# Fitting an antibody Fv to a bacterial drug:proton antiporter

Target, a bacterial drug:proton antiporter or one domain of it: MSQHPEITVRQIASDDELSACLDIRRVVFIDEQGVSEVEEMDGKEHICDHLIALDGDEAVATSRLNWLDGTKLKIQRVAVLKPYRGSGIGLKMIREAIRIGSERPGIGMVILEAQVSAIGFYEKIGFVAEGPVFMDAGIEHRLMTLPLD

Starting antibody Fv: VH: DVQLQESGPSLVKPSQTLSLTCSVTGDSISNDYWSWIRKFPGNRLEYMGYVQSPENIYYNPSLKSRISITRDTSKNQYYLDLNSVTTEDTATYYCANESRDYWGQGTLVTVSA VL: DIVLTQSPATLSVTPGNSVSLSCRASQSVHDFVHWYQQKSHESPRLLIKFAKYLLSGIPSRFSGSGSGTDFTLSINSVETEDFGMYFCQQLTLNSITFGGGTKLEIK

Computed backbone of the complex, before any changes:
């Protein structure tokens, strides 16, 4: 009874887990943030990899790993359910994505588009902000990159 | 505007390799996945496979060892090779990025002696 | 291999009437189903993603529903331009397949 369930972050292993990831994205992006369904569900799920964060058997966070042109990993669709925000799950997912990218032949870079308020978080991991600030959904963003090797 | 166009032979003999090219304009093929889909006589569709990169390729299991889908990013083209064809491979072949609703016009390939 | 069974194979309808086209999966595909239309001499056209999300530019008389194994494409008040073939497609991690199609034709 004194089990301390640890948040586990790994790649999904089934279509059931993919469905759970998409449900988290619906809650976070569609229900909370008002992103349109068609924009959020862009149809690329089957060509991307997906990370799932589990509290025991419960899916609580997700991200999508989009492999660009065989040379880059783009981390996308990072979503953490509200009760679990601020618990380090985002950091665990980003670190797992970097590990997976470093093991895949030909991948020399990890990229993401960070809200300006989150740049410091990604810099502590080793990402570097590049290029101009741009607006997305009324929030300032920057491209951030992490060379691998 | 993104445009896709199939090219290749309209007639192939049994046991030969069917080879088609899809030329893509208006977007770089290195940034997305690209599919081959065929329609048989009788209006049945079959998903043949896709390529995104050399390390992210899908093939329909029913076509397993006969199919190869490759790309040449310098030409902005991707290709279908279907080995050992039979008359059952007679179909209209489409190149597509179907999730973005981009389709070629289709090319009819007849396999006959 | 995941089989999608579409029924009926042919559906005859008088314009102005409403129809429903069925797609049934041999095992759960959650909501990972898309619907396509193909008119004579045209390439396929994507109508609906993820069982229910209507693409921009598709008339609102089209709608989709279902999850798991049973999916429906509905056309409210069929118009003459709606006649043609309709296909469901499923996209799970290890399988991408089309249904056999339903031909929608004038009665």
């Amino acid at each position: 009874m004194s089990q301390h369930p640890e948040i586990t972050v790994r790649q999904i292993a089934s279509d059931d887990e993919l469905s759970a990831c998409l449900d988290i994205r619906r809650v976070v992006f569609i229900d909370e943030q008002g992103v349109s369904e068609v924009e959020e569900m862009d149809g690329k799920e089957h060509i991307c990899d997906h990370l799932i964060a589990l509290d025991g058997d419960e899916a609580v966070a997700t991200s999508r790993l989009n492999w660009l042109d065989g040379t880059k990993l783009k981390i996308q669709r990072v979503a953490v359910l509200k009760p679990y925000r601020g618990s380090g799950i985002g950091l665990k997912m980003i670190r797992e994505a970097i590990r997976i990218g470093s093991e895949r032949p030909g991948i020399g870079m990890v990229i993401l588009e960070a809200q300006v308020s989150a740049i410091g978080f990604y810099e502590k991991i080793g990402f570097v902000a590049e290029g101009p600030v741009f607006m997305d959904a009324g929030i300032e963003h920057r491209l951030m990159t992490l060379p691998l090797d | 505007d993104v445009q896709l166009q199939e090219s290749g032979p309209s007639l192939v003999k049994p046991s030969q390799t069917l080879s088609l090219t899809c030329s893509v304009t208006g977007d770089s093929i290195s940034n997305d996945y690209w599919s081959w889909i065929r329609k048989f006589p009788g209006n049945r569709l079959e998903y043949m496979g896709y390529v995104q990169s050399p390390e992210n390729i899908y093939y329909n299991p029913s076509l397993k060892s006969r199919i190869s889908i490759t790309r040449d990013t310098s030409k902005n083209q991707y290709y279908l090779d279907l080995n050992s064809v039979t008359t059952e491979d007679t179909a209209t072949y489409y190149c597509a990025n179907e999730s973005r609703d981009y389709w070629g016009q289709g090319t009819l390939v007849t396999v006959s002696a | 291999d995941i089989v999608l069974t579409q029924s009926p194979a042919t559906l005859s309808v008088t314009p102005g009437n409403s129809v429903s086209l069925s797609c049934r999966a041999s095992q759960s595909v959650h909501d990972f189903v898309h619907w396509y239309q193909q008119k004579s001499h045209e390439s396929p056209r994507l109508l609906i993603k993820f069982a229910k999300y209507l693409l921009s530019g598709i008339p609102s008389r089209f709608s989709g529903s279902g999850s798991g194994t049973d999916f429906t494409l509905s056309i409210n008040s069929v118009e003459t331009e709606d006649f043609g073939m309709y296909f469901c497609q499923q996209l799970t991690l290890n399988s991408i397949t089309f249904g056999g199609g339903t031909k929608l034709e004038i009665k």

The site spans the target's helix from D15 to R26, the stretch from E37 to I47 with its M41–K44 loop, and the segment N66–G70. All structures and binding effects here are computational predictions; none is a laboratory measurement.

Heavy-chain residues carry the prefix H:, light-chain residues L:, and target residues none. Numbering is sequential along each chain. Each variant is compared with the parent sequence, the best design up to that point.

## From G43 and H46 to the D15 helix

Problem: Is H:S99A harmful or helpful?

Solution: Helpful, the prediction says, and it enters the parent sequence. Like serine, alanine at this CDR-H3 position rests against G43, while framework residue L:K49 gains a hydrogen bond to the V38 backbone. A small nonpolar group may suit this close approach better than a hydroxyl.

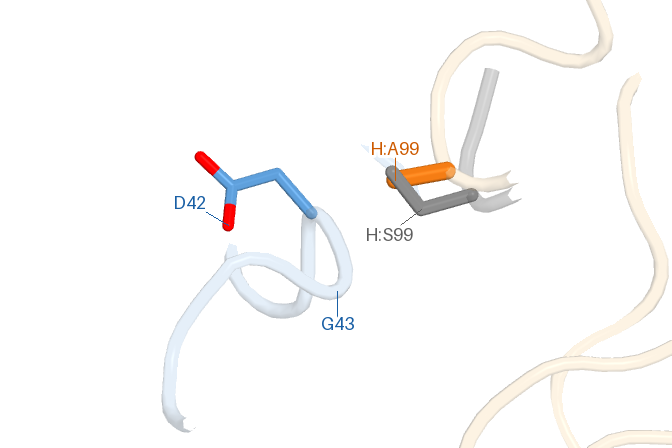
H:S99A near D42 and G43, with the old side chain gray, the new one orange and target residues blue. Here and below, any dashes link polar atoms that lie close in one sampled model; the discussion ignores those that don't recur across predictions.

Problem: Would dropping L:L91I from the panel mean missing a better binder?

Solution: Yes, keep it; predicted binding improves, and the parent sequence adopts it. Both side chains lie against H46 from CDR-L3, but now H:Y33 meets H46 too. Isoleucine's earlier branching may let the two chains fit more snugly around the histidine.

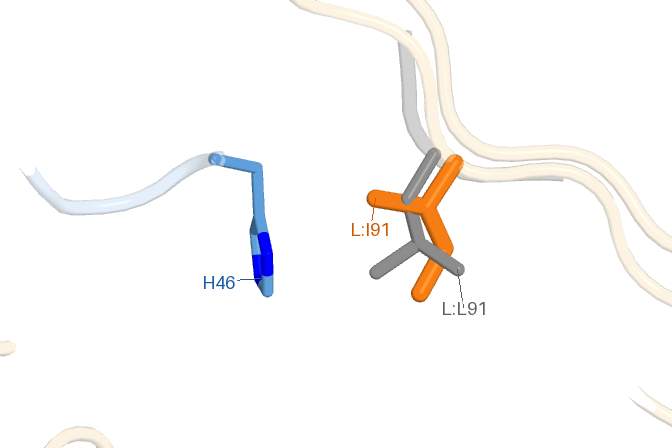
L:L91I beside H46.

Problem: Would L:F32L tighten or loosen the grip on the target?

Solution: Loosen it, in the model. The CDR-L1 phenylalanine covers D15, L18, S19 and L22, whereas leucine only grazes L18 and L22. The L:K49 bond to V38 also goes. This helix face seems to need the ring's breadth.

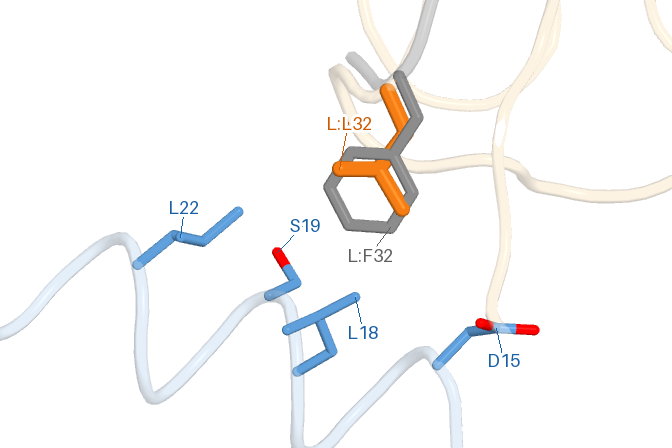
L:F32L beside D15, L18, S19 and L22.

Problem: How does H:Y50M alter the way the binder recognises the target?

Solution: Predicted recognition worsens sharply. The CDR-H2 tyrosine lies against H46 and I47 and hydrogen-bonds to the H46 backbone; methionine, lacking ring and hydroxyl, keeps only I47. H:N31 reaches L68, but the H:D32–K44 salt bridge and light-chain bonds to V38 and R26 vanish, suggesting that tyrosine steadies the wider interface.

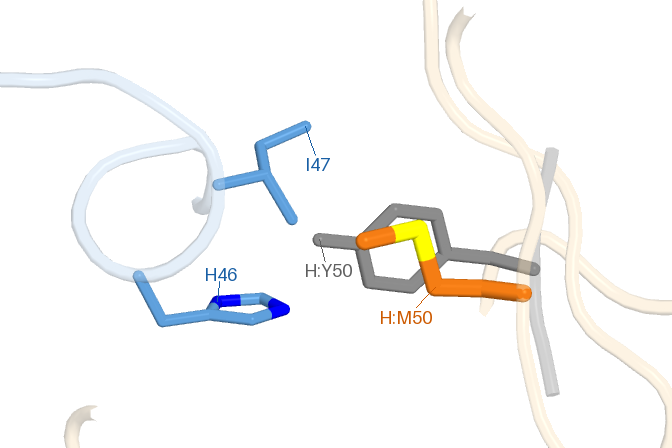
H:Y50M beside H46 and I47.

Problem: Is L:L93H harmful or helpful?

Solution: Very harmful, by prediction. The CDR-L3 leucine nestles among I12, S14, D15 and L18, its backbone hydrogen-bonding to D15. Histidine yields no reliable bound model, so its contacts are unknown. A polar ring plausibly suits this partly hydrophobic patch poorly.

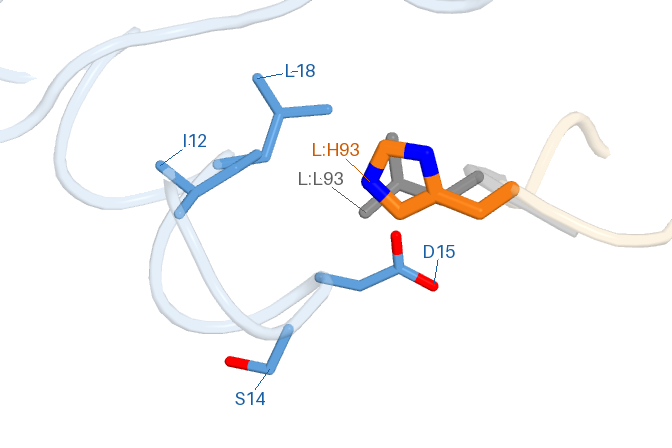
L:L93H at I12, S14, D15 and L18.

## The heavy-chain loops near K44 and D69

Problem: Would leaving out H:N31H mean missing a better binder?

Solution: No, drop it; computed binding declines. The CDR-H1 asparagine has no consistent contact, and histidine merely brushes K44 and D69. The H:D32–K44 salt bridge and the H:Q52–N66 and L:K49–V38 hydrogen bonds disappear, perhaps because the bulkier ring disturbs the loop.

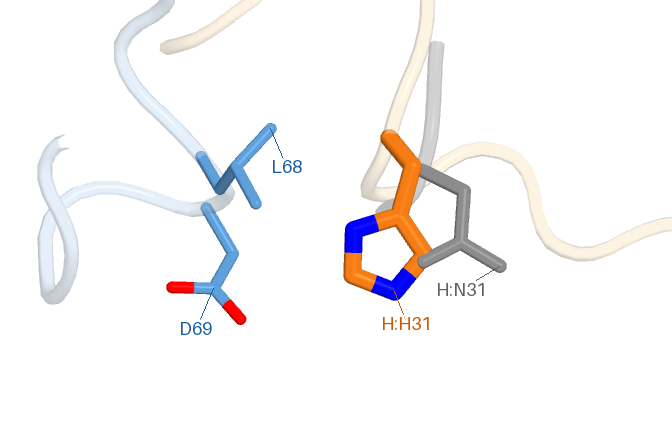
H:N31H near L68 and D69.

Problem: Would H:S53K tighten or loosen the grip?

Solution: Loosen it greatly, the model predicts. The CDR-H2 serine has no stable partner, while lysine brings a positive charge close to R104. Repulsion may shift the loop: H:Q52 gains contact with I47 but loses its N66 bond, and the H:D32–K44 and H:Y50–H46 bonds break.

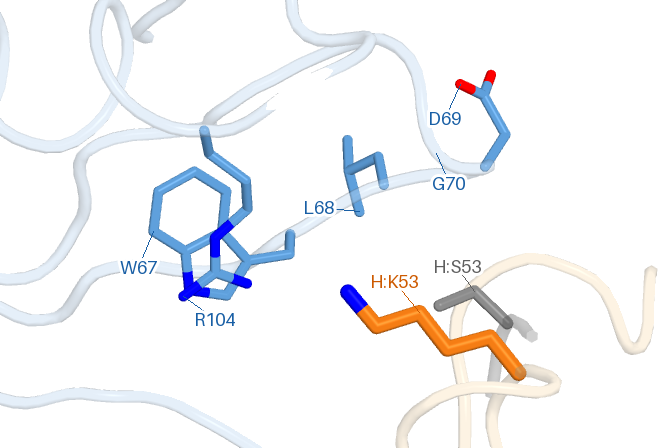
H:S53K near W67, L68, D69, G70 and R104.

Problem: How does H:D32K alter recognition?

Solution: Modelled recognition becomes far worse. The CDR-H1 aspartate forms a salt bridge with K44; lysine, sharing K44's charge, finds no lasting contact. H:E98 pairs with K44 instead, but hydrogen bonds to H46 and N66 and the contact between H:A99 and G43 are lost. The substitute bridge apparently cannot compensate.

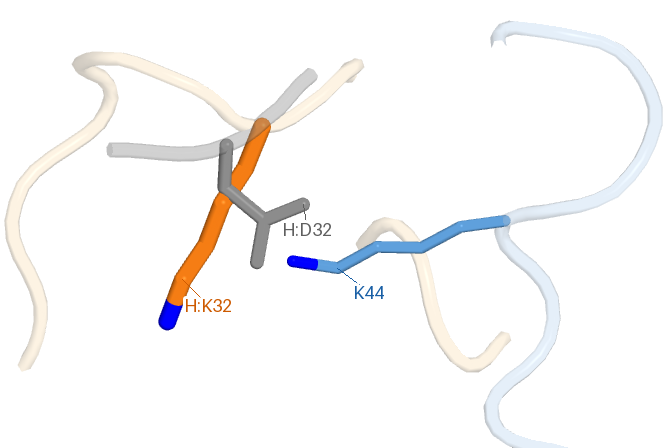
H:D32K near K44.

Problem: Is H:D32L harmful or helpful?

Solution: Severely harmful, according to the prediction. Leucine is close to aspartate in shape but cannot form the salt bridge, and no trustworthy bound arrangement emerges. Avoiding a like charge seems insufficient here.

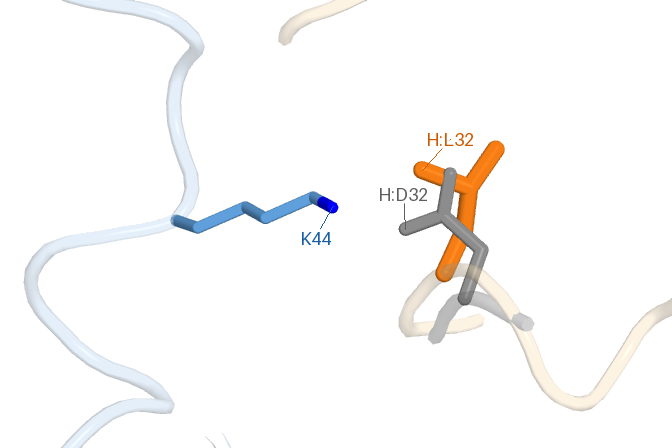
H:D32L near K44.

Problem: Would omitting H:D32V mean missing a better binder?

Solution: No; expected binding falls steeply. Valine hardly reaches K44. H:Q52 and H:N56 settle against I47, but bonds to H46 and N66 go, as does the contact between L:F32 and L22. Every replacement tried at H:32 removes the negative charge, which is probably what matters.

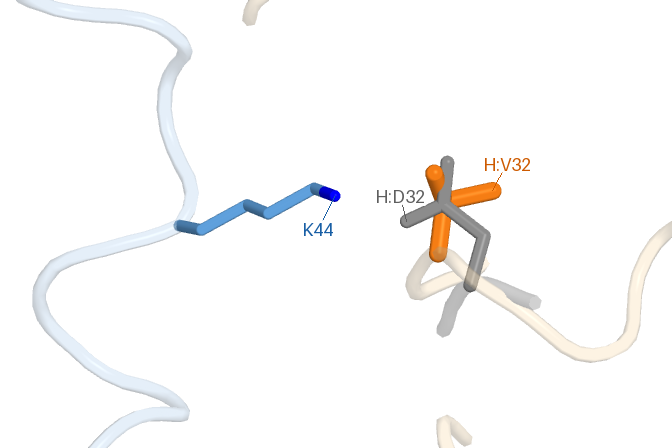
H:D32V near K44.

Problem: Would H:R100E tighten or loosen the grip?

Solution: Tighten it, by prediction, and the change joins the parent sequence. The CDR-H3 arginine has no steady contact, whereas glutamate lies along K44 and forms a salt bridge with it. H:Y33 also meets K44, H:Q52 meets L68 and H:S53 meets D69. Turning a like charge into an opposite one probably draws the heavy chain in.

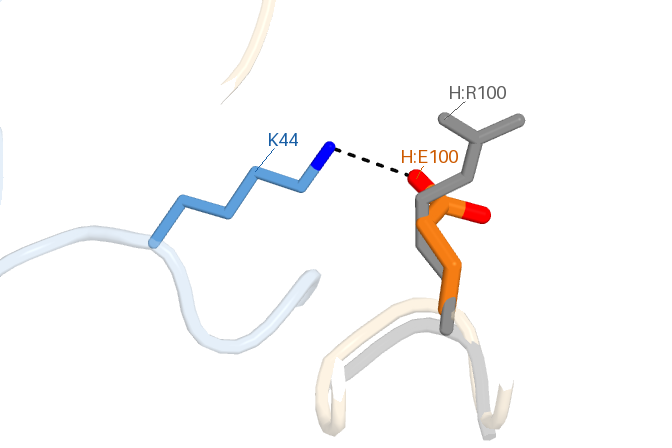
H:R100E beside K44.

Problem: How does H:N31S alter recognition?

Solution: Predicted recognition is essentially unchanged, so the parent sequence stands. Asparagine now skims L68, and serine makes no regular contact. That light touch appears dispensable, and a small residue is tolerated where histidine was not.

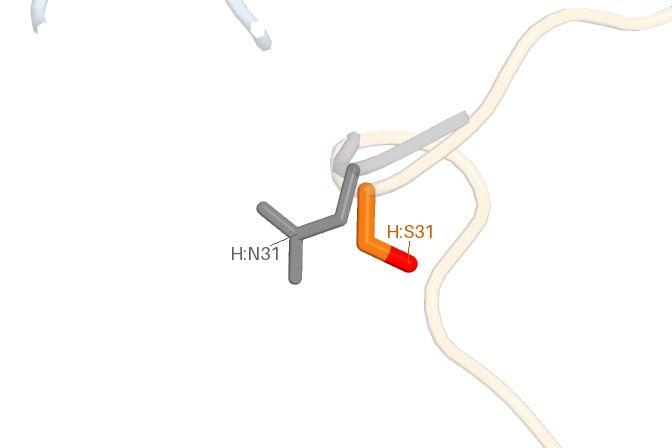
H:N31S, with no target residue close enough to be drawn.

Problem: Is H:Y33F harmful or helpful?

Solution: Neither, the model suggests, and tyrosine stays. Either ring in this CDR-H1 position lies against K44, H46 and I47, so the hydroxyl seems to add little.

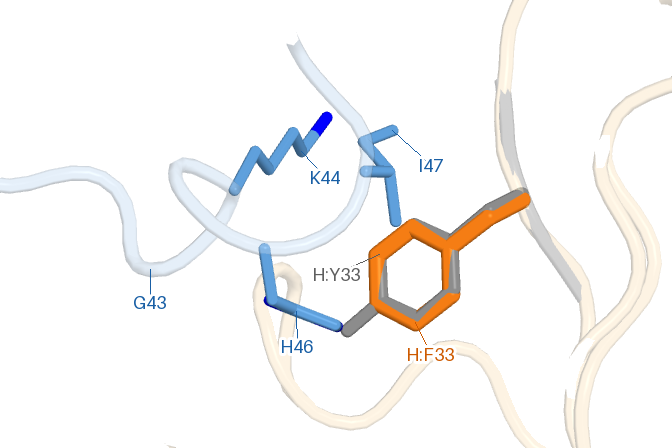
H:Y33F among G43, K44, H46 and I47.

## Around M41, D69 and D15

Problem: Would dropping L:F50V mean missing a better binder?

Solution: No; predicted binding weakens. The CDR-L2 phenylalanine covers M41 and G43, while valine scarcely contacts R26 and M41, and L:K49 no longer rests on V38. New bonds from H:Q52 and H:R71 to the L68 and D69 backbones apparently do not repay the lost ring.

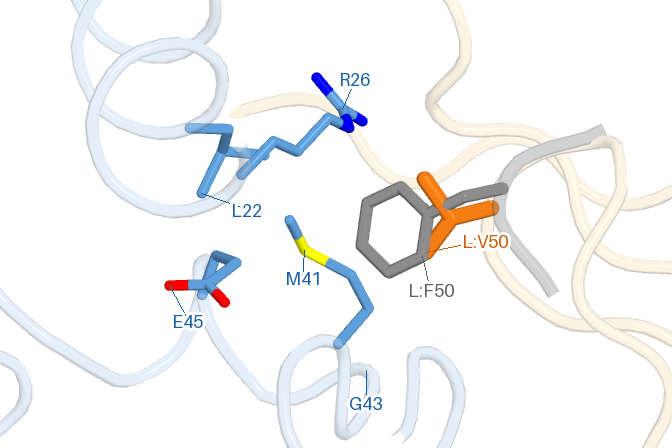
L:F50V near L22, R26, M41, G43 and E45.

Problem: Would H:S30N tighten or loosen the grip?

Solution: Neither, in the model, so serine remains. It just brushes L68 and D69 from CDR-H1, and asparagine holds no contact. Neighbouring H:N31 gains contact with L68 and a bond to the D69 backbone, with no clear predicted benefit.

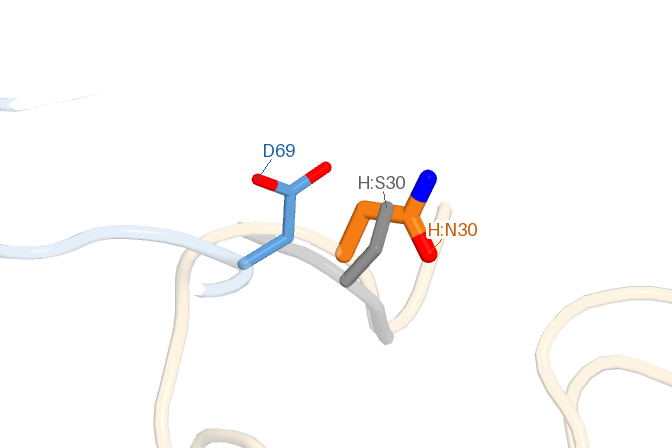
H:S30N near D69.

Problem: How does H:S53N alter recognition?

Solution: Computed recognition stays about level, and the change is not kept. Serine touches D69; asparagine also reaches G70 and hydrogen-bonds to the L68 backbone, while H:N31 and H:R71 bond to the D69 backbone. These additions do not explain the flat result, but a neutral residue seems acceptable here.

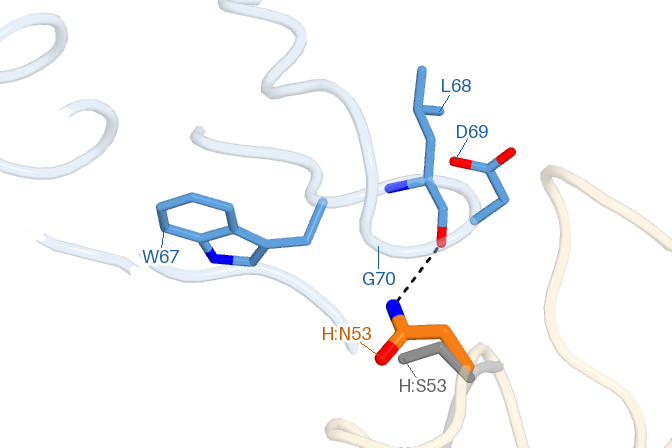
H:S53N beside W67, L68, D69 and G70.

Problem: Is L:T92Y harmful or helpful?

Solution: Strongly harmful, by prediction. Both residues touch D15 from CDR-L3, but with tyrosine L:H30 no longer rests against D15, and H:Q52 and H:A99 leave L68 and G43. The large ring may crowd this spot and tilt the Fv.

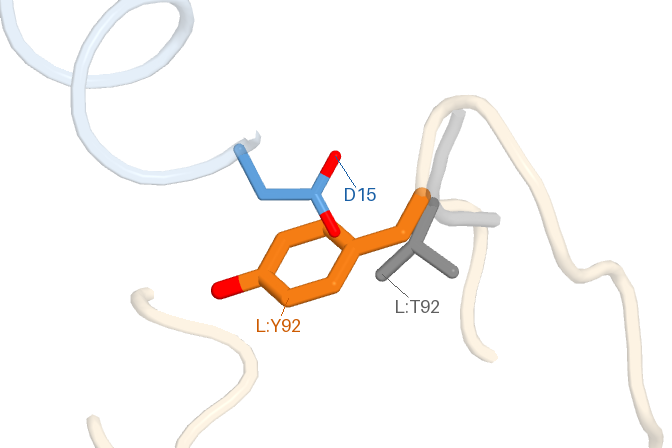
L:T92Y beside D15.

## What the target wants from a binder

The best design combines H:S99A, L:L91I and H:R100E. It is predicted to bind far better than the start, with a confidently modelled interface.

Final sequence: VH: DVQLQESGPSLVKPSQTLSLTCSVTGDSISNDYWSWIRKFPGNRLEYMGYVQSPENIYYNPSLKSRISITRDTSKNQYYLDLNSVTTEDTATYYCANEAEDYWGQGTLVTVSA VL: DIVLTQSPATLSVTPGNSVSLSCRASQSVHDFVHWYQQKSHESPRLLIKFAKYLLSGIPSRFSGSGSGTDFTLSINSVETEDFGMYFCQQITLNSITFGGGTKLEIK

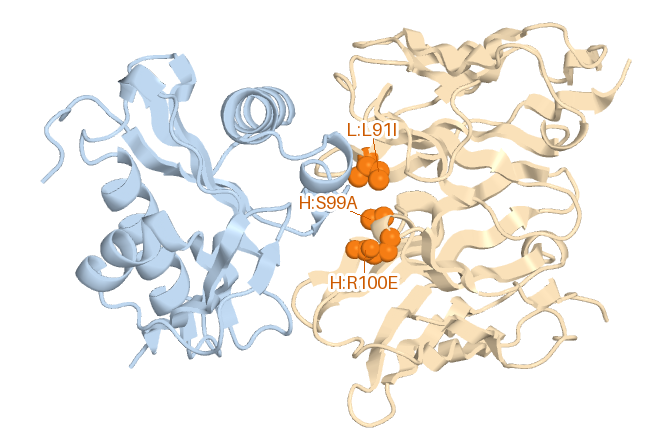
The final complex, with the target pale blue, the binder pale orange and the side chains that differ from the start as orange spheres.

The predictions favor acidic side chains at H:32 and H:100, both paired with K44. Around H46 and I47 they favor tyrosine at H:50, either tyrosine or phenylalanine at H:33, and isoleucine at L:91. Alanine at H:99 suits the approach to G43.

Elsewhere on the light chain, they favor broad aromatic rings at L:32 against the helix and at L:50 against M41, with leucine at L:93 and compact threonine at L:92 beside D15. The final model also retains L:H30 bonded to D16 and L:D31 paired with R26, though neither was varied.

The predictions argue against removing the H:32 charge, placing positive residues near K44 or R104, replacing those key rings with aliphatic side chains, and introducing the rings tried at H:31, L:92 and L:93. Small neutral swaps at H:30, H:31 and H:53 are tolerated, but extra hydrogen bonds to L68 and D69 bring no clear predicted gain.